Substitutions in a minibinder against a Thermofilaceae protein

The target was a putative phage metallopeptidase domain-containing protein from Thermofilaceae.

Target sequence: MPKLRYAHACDVEAMAKDIVEKLDMKWIRLEHVRFIRSTGSKSSATARIYGLPKSFQVAFNLPPLYVIEVISEKFDVLPAEKQVEVLVHELLHIPKSFSGGLRPHGKAVNSRVVRRLTEKYLSTLARR

Starting binder sequence: QLPREAEEVIERLRRSRPPGLTPLDLDLLLRILRGAVRAGKEEGIRQILGQMKRRFPSLTEEDKEIFVEAFR

Predicted structure:
């Protein structure tokens, strides 16, 4: 049985930084977003996002913080276009207030918006 | 823009592209590698090169050095 392990995902961080820059997602403060990968996870998800609850922010005198986890067994095998789509989806959960909360699925976070932004980002790779 | 050595590696990798990958897979990896090299993010460089090797098994250690030097 594989054991659950976490590591910093510096490659995912580099990809997410480029996405945020090319899509001009100005509300995302990347210095307060960290990226990890897990191996041996039993989760069916490809990625997850965690926001630091307000109670922790107050109790430990911390700013709002986010962690994006990719599940290696599901994420690492995807083509780059799908990896971008997954990351765009997680990034969209970060509200413009950057509060440590998460924006729910709905008009702002759904497959149509994610697809459109993903295609917009990918077009920047083909640009002359 | 890129040195000829780097362009030759790219062309070889594109010709040997495994099923399930698109032409954009290599382009994306190279763009984020460039960003990591220019920012001096050593662990990021290592992880991106590892991802490139997994997707393009024909990538050699010399090929990796060619890309890193080209982006410096």

All structures and outcomes described here were predicted by computation, and none was measured.

Trial 1 made L24G in the binder's second helix, where Leu24 rested against target Glu81, Leu122 and Leu125. With L24G, the binder's predicted hold on the target was essentially unchanged. Glycine only grazed target Glu81 and Leu125, suggesting that the leucine's packing had contributed little. The starting design remained the parent sequence.

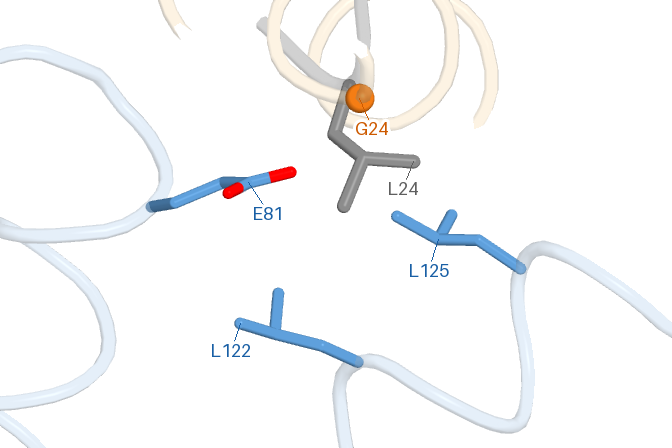
L24G beside target Glu81, Leu122 and Leu125, with the old side chain in gray, the new residue in orange and target residues in blue. The close-ups each come from a single predicted structure, whose polar contacts are dashed; the discussion ignores those that don't recur across predictions.

Trial 2 made I32W further along that helix, where Ile32 touched target Ala14 and Met15. Engineered into the parent sequence, the substitution tightened predicted binding. Tryptophan lay against target Met15, Asp18, Ala80 and Val84 and hydrogen-bonded to Tyr121. Its broad ring probably filled space between the target's helices that isoleucine could not reach, while supplying a hydrogen-bond donor. I32W was carried forward.

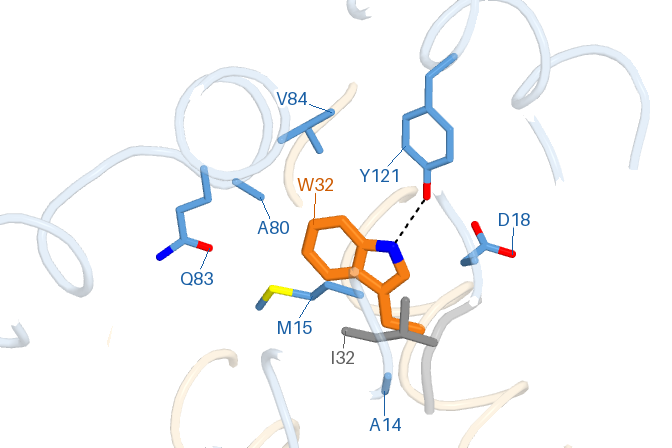
I32W among target Ala14, Met15, Asp18, Ala80, Val84 and Tyr121.

Trial 3 made Q47F in the binder's third helix. Gln47 had hydrogen-bonded to the backbone of target His8, Cys10 and Asp11 and leaned on Cys10 and Asp11. Predicted binding moved sharply downward, and Q47F was dropped. Phenylalanine touched only target Asp11. Its ring cannot replace the hydrogen bonds of an amide, which likely accounted for the loss.

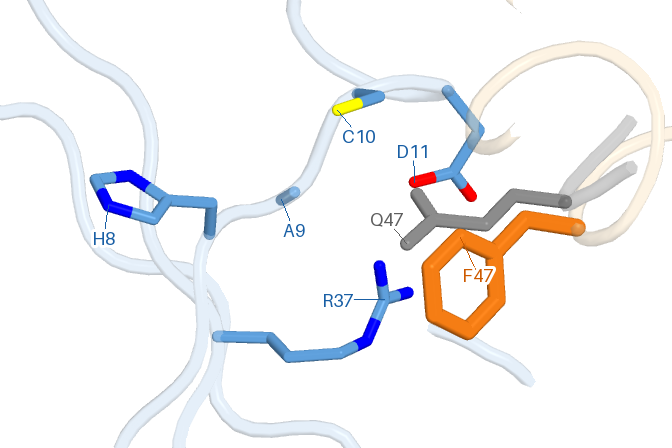
Q47F near target His8, Ala9, Cys10, Asp11 and Arg37.

Trial 4 made L28N in the second helix, where binder Leu28 sat among target Ala80, Glu81, Val84, Tyr121, Leu122 and Leu125. Compared with the parent sequence, the variant showed a loss of predicted affinity and was set aside. Asparagine made only glancing contact with this patch. A polar amide was probably a poor match for such a largely hydrophobic surface.

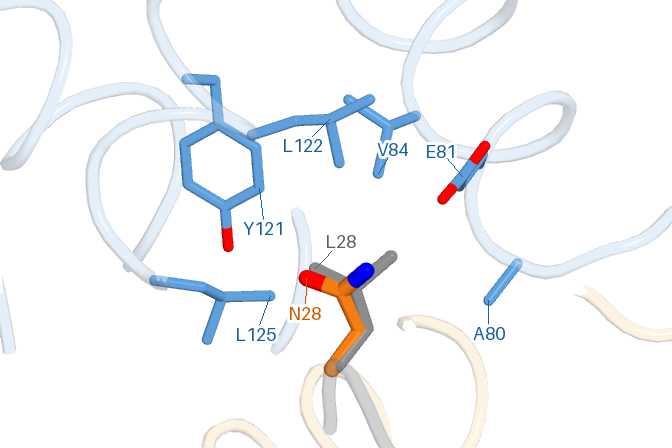
L28N among target Ala80, Glu81, Val84, Tyr121, Leu122 and Leu125.

Trial 5 combined L29P+G44A. Binder Leu29, in the second helix, had no lasting target contact, and Gly44, in the third, brushed target Cys10 and Asp11. When the binder took on both, its modelled engagement with the target was enhanced. Pro29 just reached target Ala80, and Ala44 settled against target Cys10. Alanine may have filled a small gap and steadied its helix, whereas proline usually strains a helix, but neither was tested alone and the credit could not be assigned. Both joined I32W in the parent sequence.

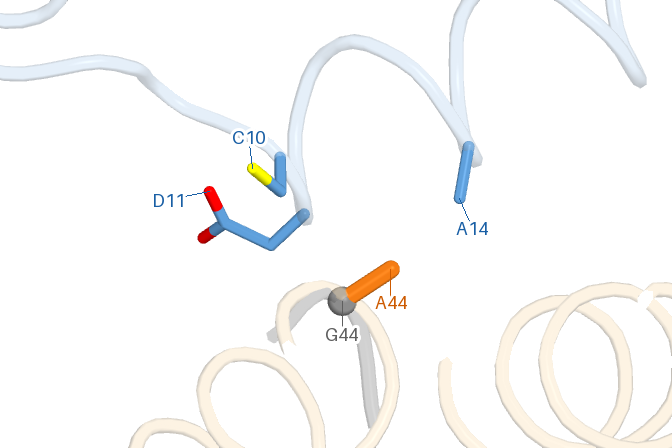
G44A beside target Cys10, Asp11 and Ala14.

Trial 6 made D27G in the second helix, where binder Asp27 only skimmed target Leu125. With D27G, the predicted hold on the target stayed about the same, and the parent sequence was retained. Glycine kept the same faint contact, so the aspartate side chain appeared to do little at the interface.

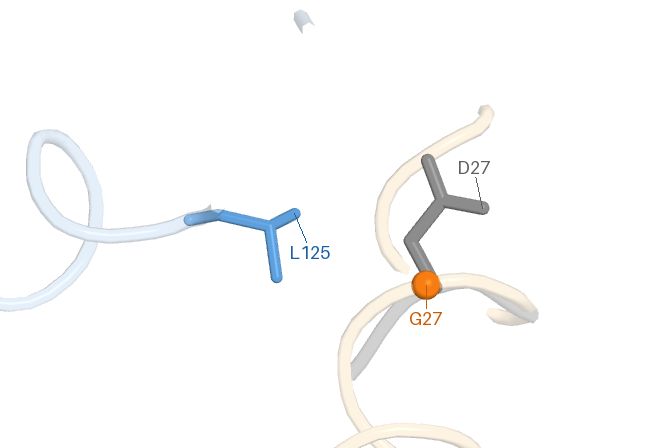
D27G near target Leu125.

Trial 7 made R31E, a charge reversal in the second helix. Binder Arg31 formed a salt bridge with target Asp18, lay near the like charge of Lys22, hydrogen-bonded to Thr124 and rested on Thr124 and Leu125. Introduced into the parent sequence, R31E preserved predicted binding and was not adopted. Glutamate formed salt bridges with target Lys22 and Arg128 and still touched Leu125, but now faced a like charge in Asp18. This mixed patch seemed to offer either charge a comparable balance of attraction and repulsion.

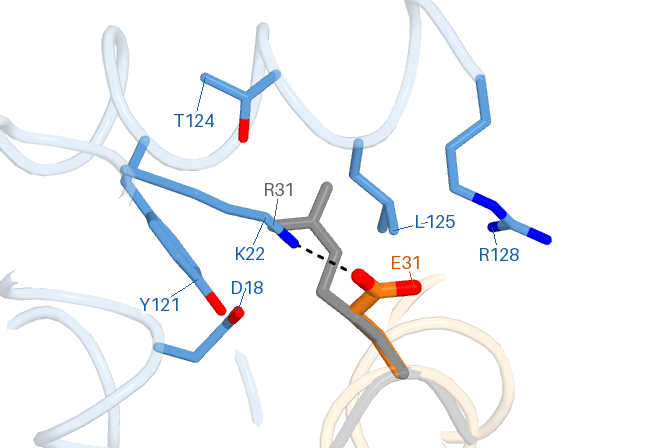
R31E among target Asp18, Lys22, Thr124, Leu125 and Arg128.

Trial 8 made A44M in the third helix, where binder Ala44 sat against target Cys10. The direction of predicted binding was downward, so alanine stayed. Methionine reached target Glu13 and Ala14 as well as Cys10, but binder Leu24, Trp32 and Glu43 lost their respective contacts with target Leu122, Ala80 and Cys10. Binder Lys41 also came near the like charge of target Lys17. The longer side chain may have wedged the binder slightly out of position.

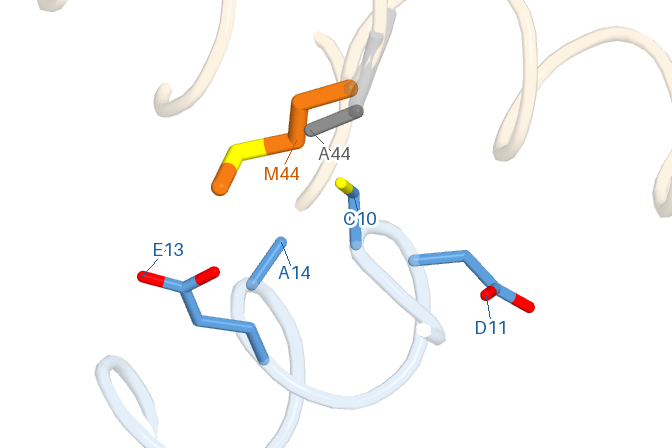
A44M beside target Cys10, Asp11, Glu13 and Ala14.

Trial 9 made G50A in the third helix, where binder Gly50 had no consistent contact with the target. Relative to the parent sequence, the variant showed no real change in computed affinity and was not kept. Alanine also stayed clear of the target, and any helix stabilization it offered apparently mattered little.

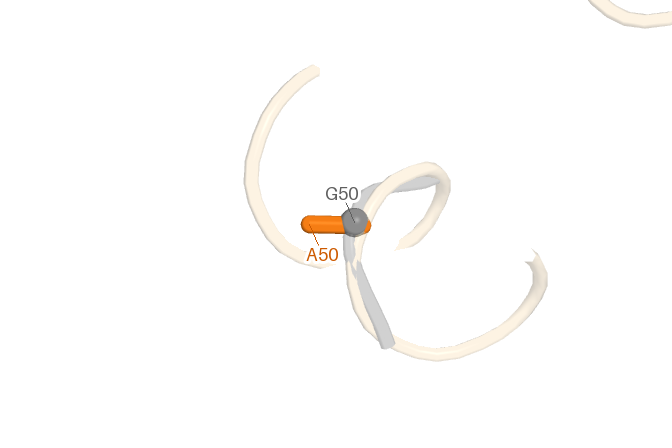
G50A in the binder, with no target residue near enough to be drawn.

Trial 10 made R55K in the third helix. Binder Arg55 hydrogen-bonded to target Gln83 and the backbone of Leu78, and lay against Ala80. When the binder took on R55K, its predicted engagement was preserved, and the parent sequence stood. Lysine kept only the bond to target Leu78, while binder Gln51 gained a hydrogen bond and packing with target Asp76. Either that compensated, or arginine's additional contacts were worth little.

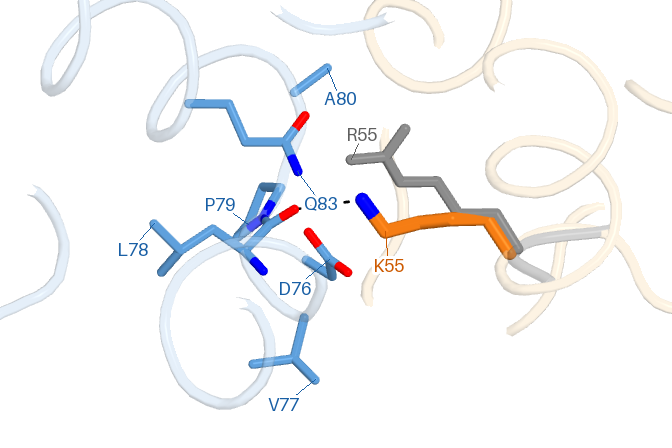
R55K near target Asp76, Leu78, Pro79, Ala80 and Gln83.

Trial 11 combined L28V+I48V. Binder Leu28 nestled against target Ala80, Tyr121, Leu122 and Leu125, and binder Ile48, in the third helix, touched target Asp11. With both substitutions, the predicted hold loosened greatly, and neither was kept. Val28 no longer reached target Tyr121 or Leu122, Val48 still met target Asp11, and binder Trp32 lost target Ala80. The shorter reach at position 28 was a plausible cause, in line with L28N, though I48V could have shared in the loss.

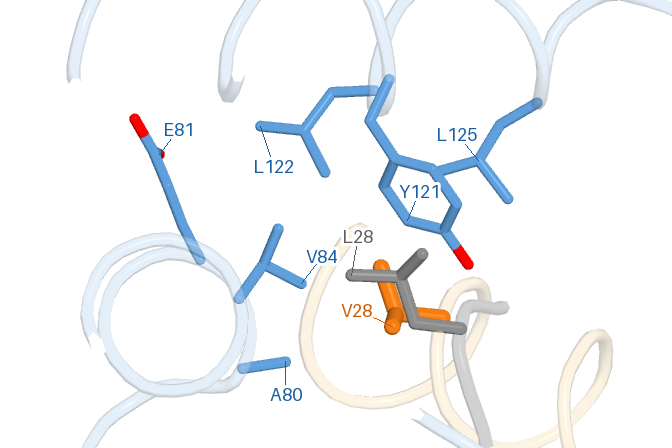
L28V among target Ala80, Val84, Tyr121, Leu122 and Leu125.

Trial 12 combined E43L+A44L at adjacent third-helix positions, both of which touched target Cys10. Built into the parent sequence, the pair severely loosened modelled binding and was discarded. Both leucines met target Cys10, and Leu44 extended to target Asp11 and Ala14. Binder Gln47, however, lost its hydrogen bonds to the backbone of target His8 and Cys10. As with A44M, bulk at position 44 may have held the helix away from the target, although the effect of E43L was not separated out.

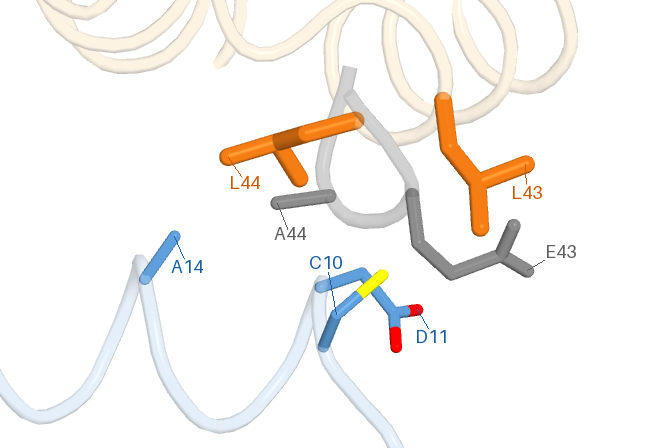
E43L+A44L beside target Cys10, Asp11 and Ala14.

Trial 13 made E43Q, removing the charge from a binder residue that lay against target Cys10. Predicted binding moved in neither direction to any clear degree, and glutamate was retained. Glutamine, similar in size, made the same contact, which suggested that the negative charge was dispensable.

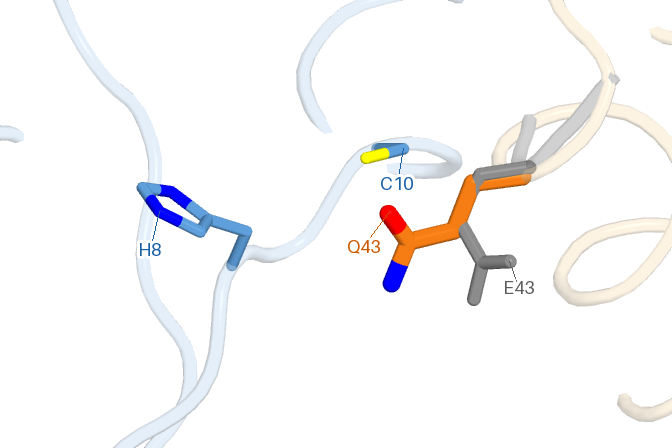
E43Q near target His8 and Cys10.

Trial 14 made L24Y in the second helix, where binder Leu24 now touched target Glu81 and Leu122. Compared with the parent sequence, the variant showed about the same predicted affinity and was not carried forward. Tyrosine kept those contacts and added target Leu125. Taken with L24G, this pointed to a tolerant position where the amount of packing made little difference.

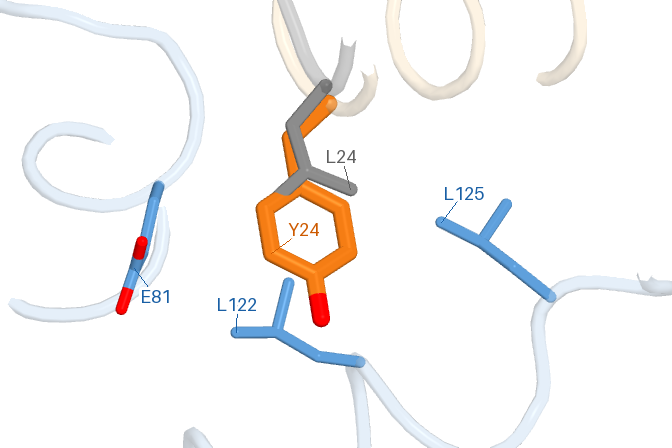
L24Y beside target Glu81, Leu122 and Leu125.

Trial 15 combined R31V+R55Y. Binder Arg31 engaged target Asp18, Thr124 and Leu125, and binder Arg55 engaged target Leu78, Ala80 and Gln83. With both arginines replaced, engagement with the target was predicted to be preserved, and the parent sequence stayed as it was. Val31 only grazed target Asp18, Lys22 and Leu125. Tyr55 hydrogen-bonded to the backbone of target Leu78 and Ala80 and rested on Pro79 and Ala80. Opposing effects could have cancelled, but the earlier single substitutions also suggested that neither arginine was essential.

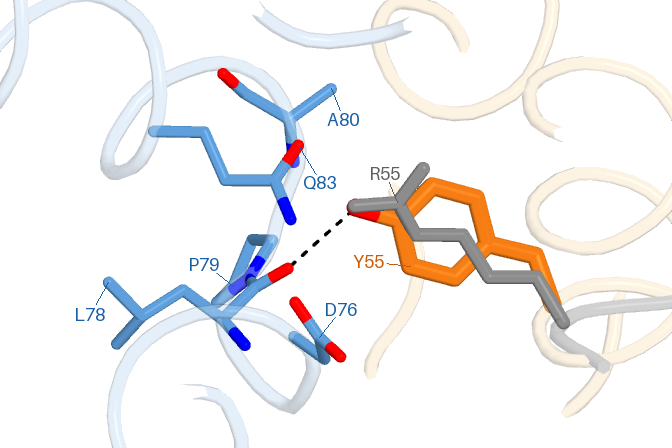
R55Y near target Asp76, Leu78, Pro79, Ala80 and Gln83.

Trial 16 made W32R in the second helix, where binder Trp32 spanned target Met15, Asp18, Ala80 and Val84 and hydrogen-bonded to Tyr121. With W32R, the predicted hold weakened drastically, and tryptophan stayed. The variant could not be placed reliably on the target, so no contacts could be assigned to arginine. A flexible, charged side chain was presumably a poor replacement for an aromatic ring in this mostly nonpolar site.

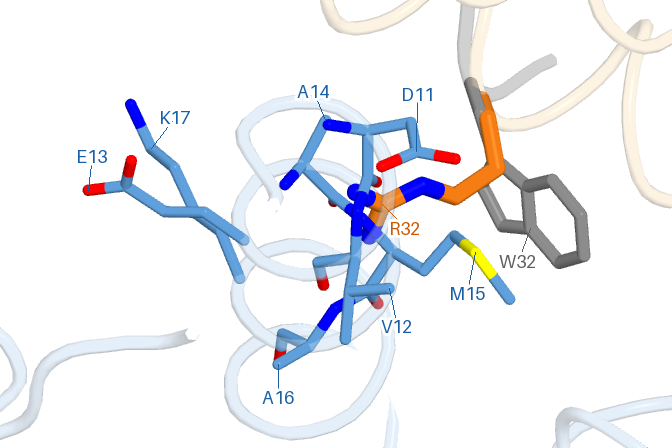
W32R, overlaid on the pose of the parent sequence, near target Asp11, Ala14, Met15 and Lys17.

Trial 17 made I48K in the third helix, where binder Ile48 pressed against target Asp11. Placed in the parent sequence, the substitution greatly loosened predicted binding and was rejected. Lysine only brushed target Asp11 and Met15, forming no salt bridge despite the nearby acid. Binder Leu24, Leu28 and Arg55 also lost their respective contacts with target Leu122, Tyr121 and Ala80. Isoleucine's hydrophobic bulk probably helped seat the binder in a way that lysine could not.

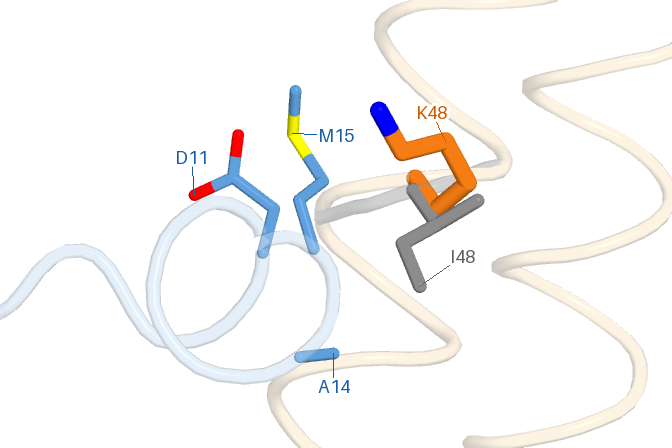
I48K beside target Asp11, Ala14 and Met15.

Trial 18 made D27N in the second helix, where binder Asp27 had only faint contact with target Leu125. Against the parent sequence, the variant showed no appreciable change in predicted affinity and was not adopted. Asparagine sat more closely against target Leu125. As with D27G, the side chain at this position seemed to matter little.

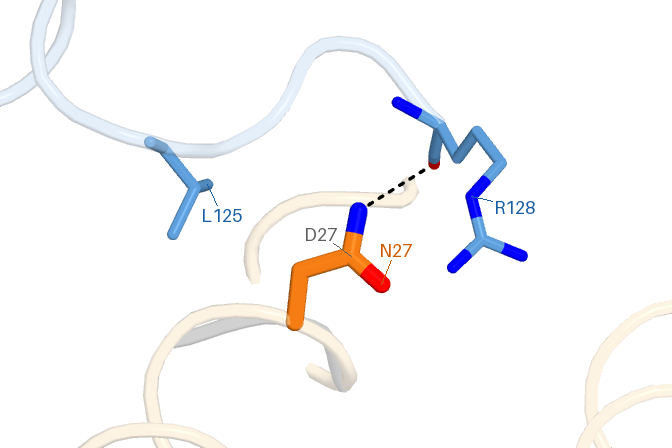
D27N near target Leu125 and Arg128.

The best design in the series was the parent sequence established in trial 5, carrying L29P+I32W+G44A. Its predicted binding was far better than that of the starting design, and its interface was modelled with confidence.

Final binder sequence: QLPREAEEVIERLRRSRPPGLTPLDLDLPLRWLRGAVRAGKEEAIRQILGQMKRRFPSLTEEDKEIFVEAFR

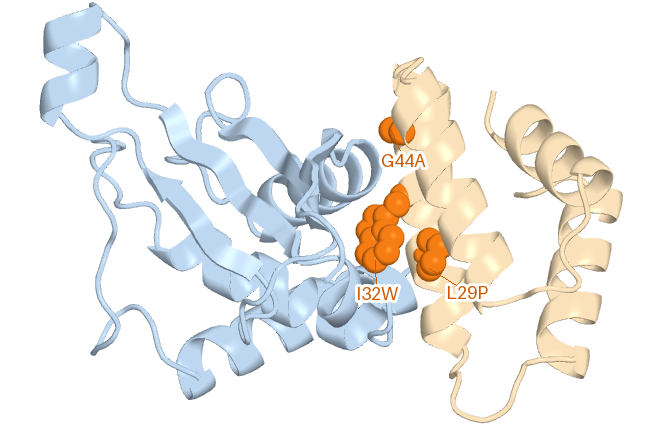
The whole final complex, with the target in pale blue, the binder in pale orange and the side chains that differ from the start as orange spheres.

The predictions favored a binder anchored through its second and third helices. On the second, they favored tryptophan at position 32, reaching from target Met15 to Val84 and hydrogen-bonding to Tyr121, and leucine at 28, covering target Ala80, Tyr121, Leu122 and Leu125. On the third, they favored glutamine at 47 to bond with the target backbone at His8, Cys10 and Asp11, hydrophobic isoleucine at 48, and a small residue at 44 against target Cys10. The gain with binder Ala44 was seen only together with Pro29.

Binder positions 24, 27, 31, 50 and 55 tolerated the replacements tried, as did 43 with glutamine, and added contacts there brought no clear predicted benefit. The predictions argued against a polar residue at 28, a positive charge at 32 or 48, a nonpolar ring at 47, a bulky side chain at 44, and shortening 28 and 48 together.